Biochemist: The target is a bacterial DUF985 domain-containing protein.

Target sequence: MTAKELIETLQLLPHPEGGWYRETYRSAETMTNKKGVQRNVCTAIYFMLEGKDKSHFHRIESDEIWFFHSGEPLKIVMIEDGQLRTVLLGNKISNREMLQFTVPARTWFAAKIKTGNGFSLVSCTVAPGFDFADFELAEREKLTNEFSELKEVIRELTTD

Starting minibinder: DEVEEELERLLKELEELLEKIKDYPGAEEVIKLLREAFENPTPSNLKEALDAARRMMKENGISFYFFLEIWMIFARVVDLIYFGR

Predicted starting complex, target first:
Amino acid sequence: MTAKELIETLQLLPHPEGGWYRETYRSAETMTNKKGVQRNVCTAIYFMLEGKDKSHFHRIESDEIWFFHSGEPLKIVMIEDGQLRTVLLGNKISNREMLQFTVPARTWFAAKIKTGNGFSLVSCTVAPGFDFADFELAEREKLTNEFSELKEVIRELTTD
Amino acid sequence: DEVEEELERLLKELEELLEKIKDYPGAEEVIKLLREAFENPTPSNLKEALDAARRMMKENGISFYFFLEIWMIFARVVDLIYFGR
């Protein structure tokens, strides 16, 4: 299937940070998170990047699990302990591609297609569930000031 | 029911947010494109509305978080009405 066919078939919506998404699950049950705020227990989305689209550096208050479905390998880029860490999602396990990976809460991370071509289709789950109040999009200048040795990758993966 | 209550809440919230930007240059066109995408939510129409909103807000120095908030509510409303849960 093409990216266009996937967008239509899965009824994906364009995502403000880049790519396409659709929320497929939001628990009716709620819980109180570590900050004392009510959240759904879990949320899940389809997420798709195509071509040179990026999910730009951001972080949330919950762990987020990424599950690879199809397409080109997807690179997840994180800043952990002031250093870059990169993992590759894909279905070629013999090439050290991972079928799933958990981004820990409050980790700055971004994503892009390894090849810059085609598409990458994944699912993402967030538990405790996603809420916009928990979402933090990186600002290039602030993130670069905090992690000056990473300025080139930060410039590539921020929206300003 | 729960879906109807959520939809009513989201529409009210979206209206309040759009009121905060309605007087900025270019806002009238963005609201028109959002309405057109709401009435006919094809991928092309949705993408056009998103790009116009992003551009208008950037040109007026409106924060990306405010843009993201409007879009996430708008997208949720479209999803509830046309695509289900």

Every structure here, and every gain, loss or tie, comes from computation rather than measurement.

The first variant changes binder Leu50 to Ile and Phe67 to Asn. Both original residues touch target Pro16, and Leu50 also meets Pro14. Can this be regarded as beneficial?

Structural biologist: No, it is predicted to be very detrimental. Ile50 keeps only Pro14 and Asn67 has no stable partner, probably leaving Pro16's nonpolar ring less covered.

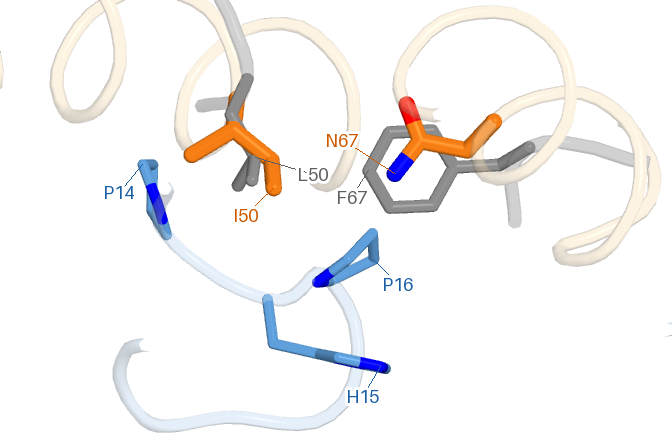
Leu50 to Ile and Phe67 to Asn near target Pro14 and Pro16, with old side chains gray, new ones orange and target residues blue. Each close-up shows one of several predicted models, with close polar atoms joined by dashes; only those that persist from model to model count as bonds in the text.

Biochemist: Take Thr42 to Val, Trp71 to Asn and Asp79 to Ser. Thr42 has no lasting target contact, Trp71 covers target Pro14 and Pro16 and hydrogen-bonds to Pro14's backbone, and Asp79 salt-bridges target Arg22. Would you expect a looser hold?

Structural biologist: No, the modelled hold tightens, and this becomes the parent sequence. The binder shifts, with Val42 and Ser79 disengaged. Asn71 keeps the backbone bond and Pro16 contact and adds a hydrogen bond to target Tyr21, which may outweigh the lost salt bridge.

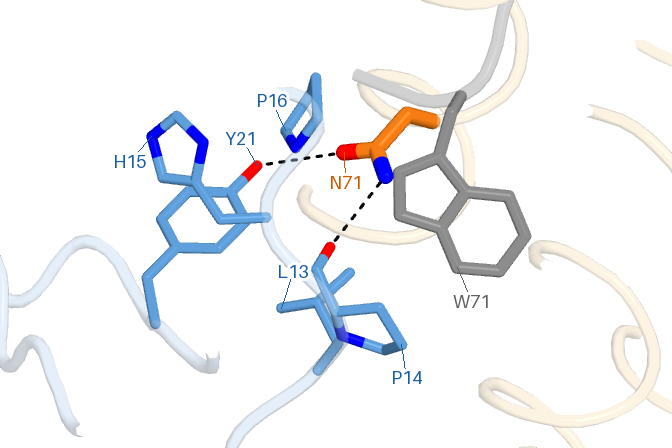
Trp71 to Asn near target Pro14, Pro16 and Tyr21.

Biochemist: Phe67 rests on target Pro16, and Tyr82 packs and hydrogen-bonds with target Gln11. Do Phe67 to Tyr and Tyr82 to Phe reduce affinity?

Structural biologist: No, predicted affinity increases, and both carry forward. Each ring keeps its partner, the Gln11 bond goes, and binder Tyr65 bonds to target Leu137's backbone. Neither substitution can be credited alone.

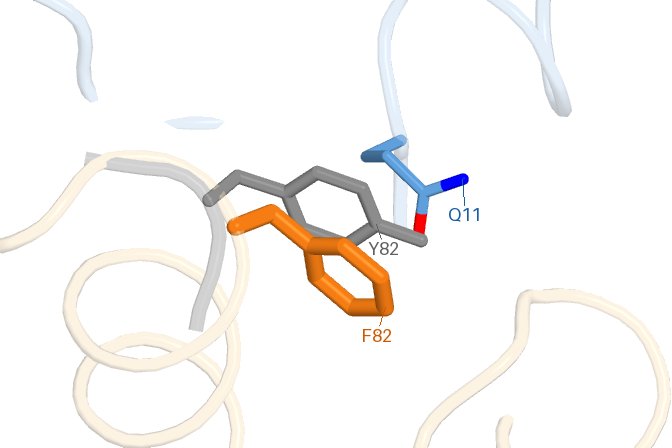
Tyr82 to Phe beside target Gln11.

Biochemist: Pro41 grazes target Gln11, and Asn71 makes those two hydrogen bonds. How does Pro41 to Phe with Asn71 to Leu rank against the parent sequence?

Structural biologist: Far below it, computationally. Phe41 remains peripheral. Leu71 touches target Pro16, but its hydrocarbon side chain cannot hydrogen-bond, the likely cost.

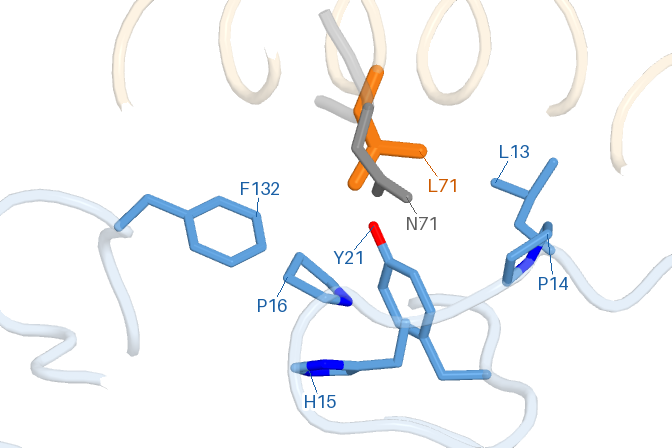
Asn71 to Leu near target Pro14, Pro16 and Tyr21.

Biochemist: Pro43 sits against target Ile7 and Gln11, and Arg85 lies near the like-charged target Arg22. Is binding worse or better with Pro43 to His and Arg85 to Asn?

Structural biologist: Much worse, the predictions say. Asn85 removes the charge pairing, but His43 trades Gln11 for target Glu8, and binder Lys47 leaves target Pro14. Compact proline may seat this helix better.

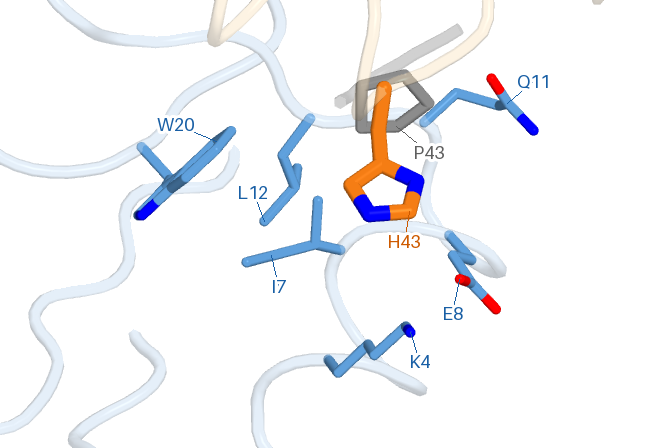
Pro43 to His near target Ile7, Glu8 and Gln11.

Biochemist: Consider Pro41 to Ala, Lys47 to Gln and Phe74 to Met. Lys47 lies on target Pro14 and Trp20, while Pro41 and Phe74 skim target Gln11 and Leu13, respectively. Gain, loss or neutral?

Structural biologist: A large predicted loss. The binder cannot be placed reliably, so the cause is unclear.

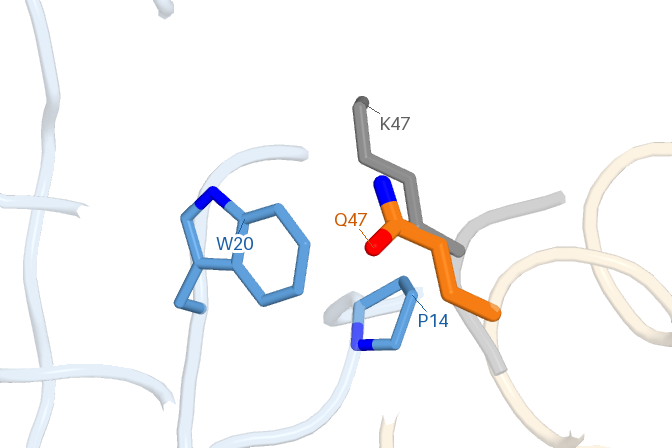
Lys47 to Gln near target Pro14 and Trp20.

Biochemist: Tyr65 bonds to target Leu137's backbone, and Phe82 meets target Gln11. Are Tyr65 to Arg and Phe82 to Tyr beneficial?

Structural biologist: No, they are predicted to be inconsequential, so the parent sequence stays. Arg65 only brushes target Phe132 and Ala133, and Tyr82 retains Gln11. The Leu137 bond looks dispensable.

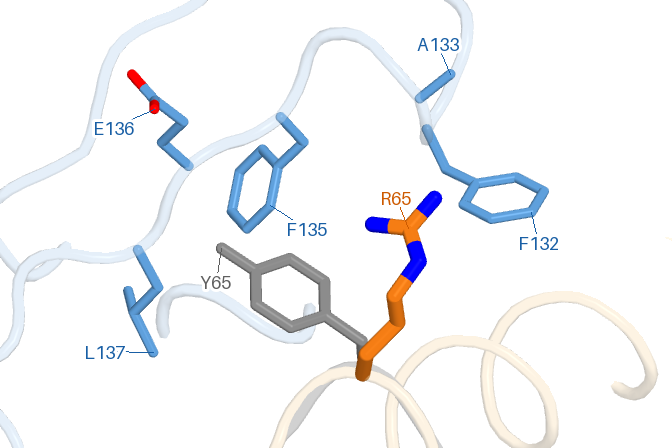
Tyr65 to Arg near target Phe132, Ala133 and Leu137.

Biochemist: Would Leu46 to Phe, Asn71 to Tyr and Phe82 to Ile loosen the hold? Leu46 touches target Leu13, Asn71 bonds to target Pro14 and Tyr21, and Phe82 meets target Gln11.

Structural biologist: Yes, greatly, in the model. Yet Tyr71 keeps both bonds and reaches target Phe132, Phe46 adds Pro14, and Ile82 keeps Gln11. Binder Pro43 loses Gln11 and Leu50 loses Pro14, so the extra bulk may displace neighbours.

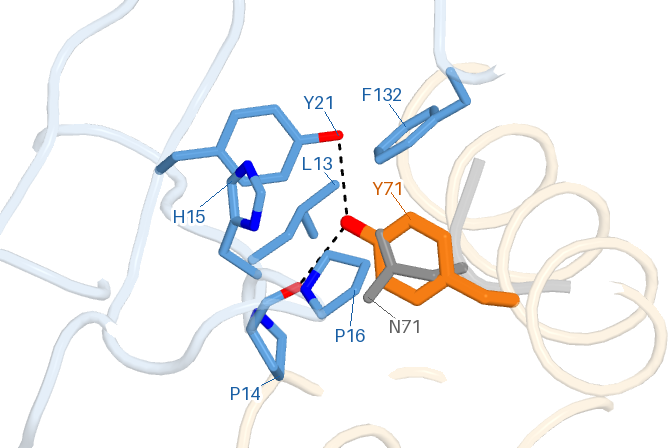
Asn71 to Tyr near target Pro14, Tyr21 and Phe132.

Biochemist: From those same Leu46 and Asn71 contacts, with Val78 hardly reaching target Gln11 and Arg22, do Leu46 to Met, Asn71 to Val and Val78 to Glu reduce affinity?

Structural biologist: Yes, predicted affinity falls sharply. Met46 keeps target Leu13 and Glu78 meets Gln11, but nonpolar Val71 forfeits both hydrogen bonds, a plausible cause.

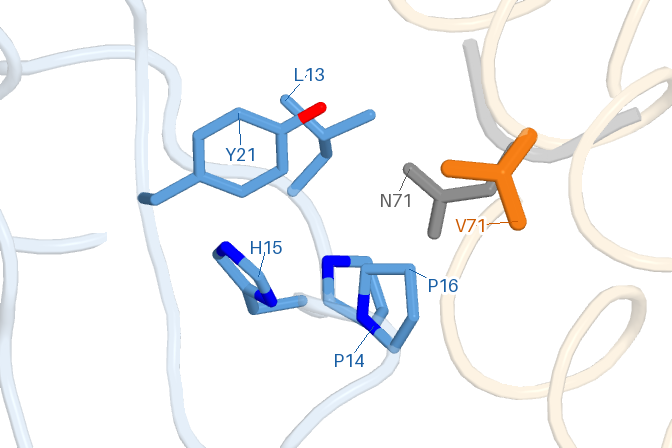
Asn71 to Val near target Pro14, Pro16 and Tyr21.

Biochemist: How does Lys47 to Val with Asp51 to Ile and Phe64 to Leu rank? Lys47 spans target Pro14 and Trp20, Asp51 grazes Pro14, and Phe64 covers target Pro16, Phe135 and Leu137.

Structural biologist: Far below the parent sequence, by prediction. Val47 loses Pro14, Ile51 stays marginal and Leu64 loses Phe135. Valine may be too short to replace lysine's long hydrocarbon stem.

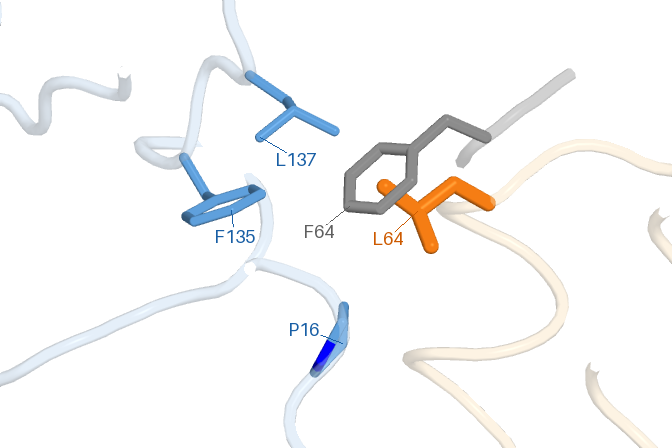
Phe64 to Leu near target Pro16, Phe135 and Leu137.

Biochemist: With Pro43 on target Ile7 and Gln11, and Lys47 on target Pro14 and Trp20, is Pro43 to Glu plus Lys47 to Ile worse or better?

Structural biologist: Most likely far worse, with no dependable modelled complex. Disturbing adjacent helical turns may unseat this end, though that is conjecture.

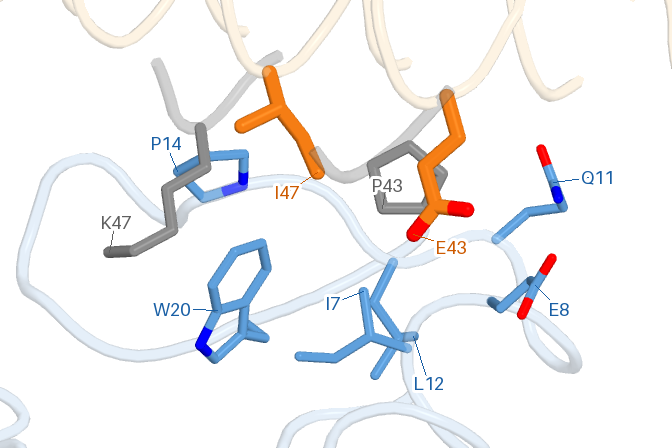
Pro43 to Glu and Lys47 to Ile near target Ile7, Gln11, Pro14 and Trp20.

Biochemist: Label Phe64 to Leu, Asn71 to Asp and Met72 to Val as gain, loss or neutral. Phe64 covers target Pro16, Phe135 and Leu137, Asn71 has its two bonds, and Met72 skims target Tyr21 and Phe130.

Structural biologist: A heavy computed loss. Leu64 keeps only Leu137, and Val72 reaches target Phe132. Asp71 bonds to Tyr21 but not target Pro14, probably because a carboxylate has no hydrogen to offer a backbone carbonyl.

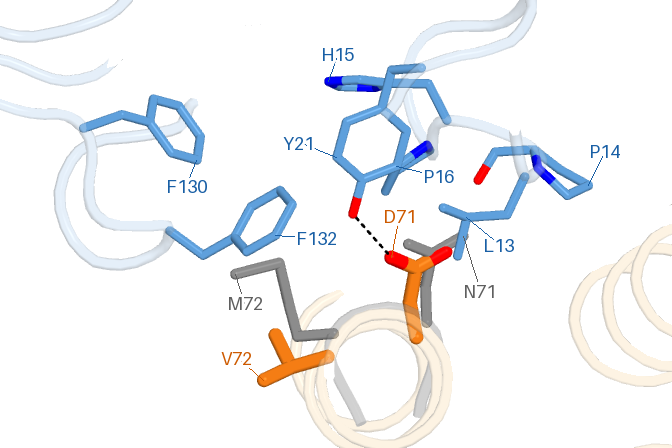
Asn71 to Asp and Met72 to Val near target Pro14, Tyr21 and Phe132.

Biochemist: Tyr67 rests on target Pro16, and Phe83 on target Gln11 and Arg22. Are Tyr67 to Phe and Phe83 to Arg beneficial?

Structural biologist: No, they are predicted to be detrimental. Phe67 keeps Pro16, but Arg83 finds no stable partner, perhaps repelled by Arg22. The missing tyrosine hydroxyl could also matter.

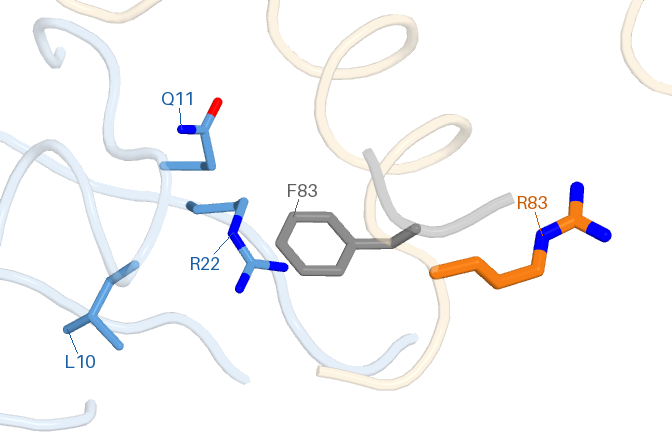
Phe83 to Arg near target Gln11 and Arg22.

Biochemist: Would Leu50 to Met, Asp51 to Gly and Asn71 to Ile loosen the hold? Leu50 touches target Pro14, Asp51 grazes it, and Asn71 bonds to it and target Tyr21.

Structural biologist: Yes, the expected hold is much looser. Met50 keeps Pro14, Gly51 disengages and Ile71 loses both bonds. Glycine may also destabilize the helix.

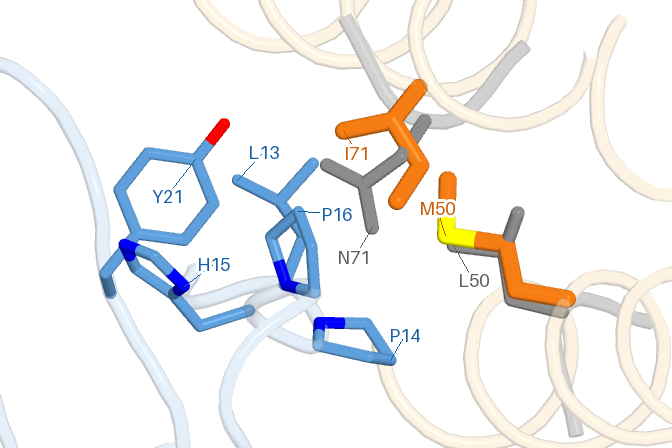
Leu50 to Met and Asn71 to Ile near target Pro14 and Tyr21.

Biochemist: Val30 has no lasting target contact, and Met72 skims target Tyr21 and Phe130. Do Val30 to Ala and Met72 to Lys reduce affinity?

Structural biologist: No, predicted affinity rises, making this the parent sequence. Ala30 stays uninvolved, Lys72 lies against target Phe132, and binder Arg54 bonds to target Pro16's backbone while Tyr65 releases target Leu137. Lysine's stem and charge can both suit an aromatic ring, though its contribution is not isolated.

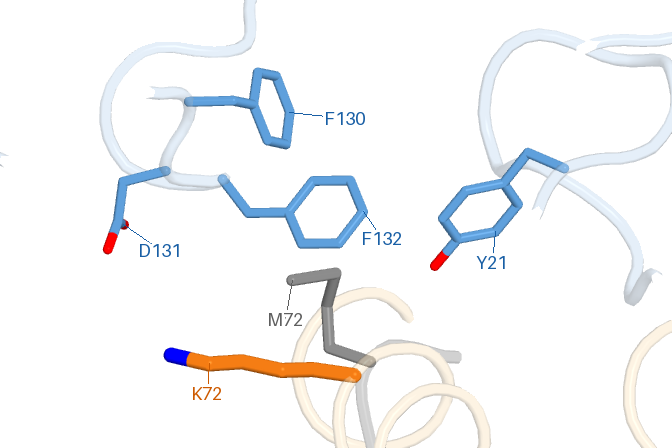
Met72 to Lys near target Tyr21, Phe130 and Phe132.

Biochemist: Phe64 covers target Pro16, Phe135 and Leu137, and Leu68 covers target Pro16, Phe132 and Phe135. Where does Phe64 to Glu with Leu68 to Ile rank?

Structural biologist: About level in the predictions, and it is not kept. Ile68 preserves all its partners while Glu64 disengages, suggesting Phe64 is less important than it looks.

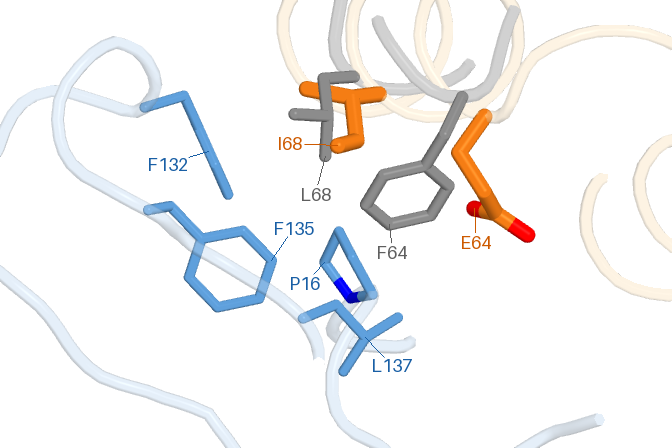
Phe64 to Glu and Leu68 to Ile near target Pro16, Phe132, Phe135 and Leu137.

Biochemist: Worse or better with Pro43 to Asn, Leu68 to Trp and Ala75 to Trp? Pro43 meets target Ile7 and Gln11, Leu68 fills that same patch, and Ala75 brushes target Leu13 and Tyr21.

Structural biologist: Far worse, by computation, and no trustworthy arrangement emerges. The tryptophans may overcrowd the interface.

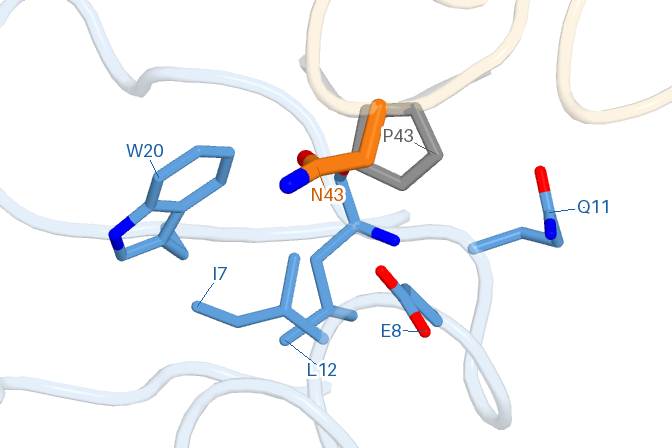
Pro43 to Asn, laid onto the earlier design's pose, near target Ile7 and Gln11.

Biochemist: Leu50 touches target Pro14, Arg54 bonds to target Pro16's backbone, and Val78 grazes target Gln11 and Arg22. Leu50 to Ala, Arg54 to Tyr and Val78 to Ile: gain, loss or neutral?

Structural biologist: A large predicted loss. Ala50 keeps Pro14, Tyr54 trades the bond for packing on target Pro16 and Leu137, and Ile78 meets target Gln11 and Leu13. The binder shifts, taking its Lys47 off Pro14 and Leu68 off Pro16, which probably outweighs the additions.

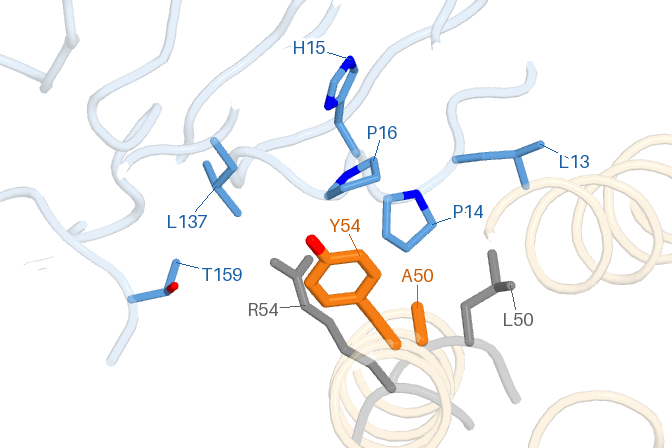
Leu50 to Ala and Arg54 to Tyr near target Pro14, Pro16 and Leu137.

Biochemist: Which design is best overall, and what does this target want?

Structural biologist: The one carrying Val30 to Ala, Thr42 to Val, Phe67 to Tyr, Trp71 to Asn, Met72 to Lys, Asp79 to Ser and Tyr82 to Phe. It is predicted to bind far better than the start, with a confidently modelled interface.

Final sequence: DEVEEELERLLKELEELLEKIKDYPGAEEAIKLLREAFENPVPSNLKEALDAARRMMKENGISFYFYLEINKIFARVVSLIFFGR

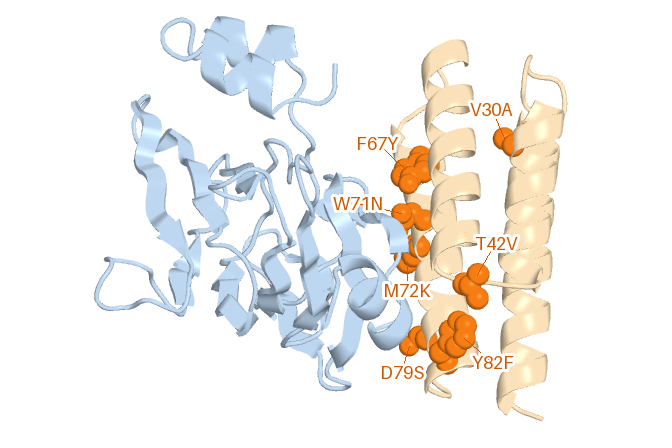
The final complex, target pale blue and binder pale orange, with side chains that differ from the start as orange spheres.

Structural biologist: The predictions favor surrounding target Pro14 and Pro16 with binder Leu50, the stem of Lys47, aromatic Tyr67 and leucine or isoleucine at 68, while Arg54 bonds to the backbone. Binder position 71 seems to need a small, neutral side chain that bonds to both target Pro14 and Tyr21, as asparagine does.

On the flanks, they favor binder Pro43 against target Ile7, Leu46 against target Leu13, Lys72 against target Phe132, and aromatic rings at 82 and 83 by target Gln11. Binder positions 64 and 65 appear tolerant.

They disfavor nonpolar, acidic or bulky residues at binder 71, replacing Pro43 or Lys47, and arginine at 83, although every variant behind this advice combines several substitutions.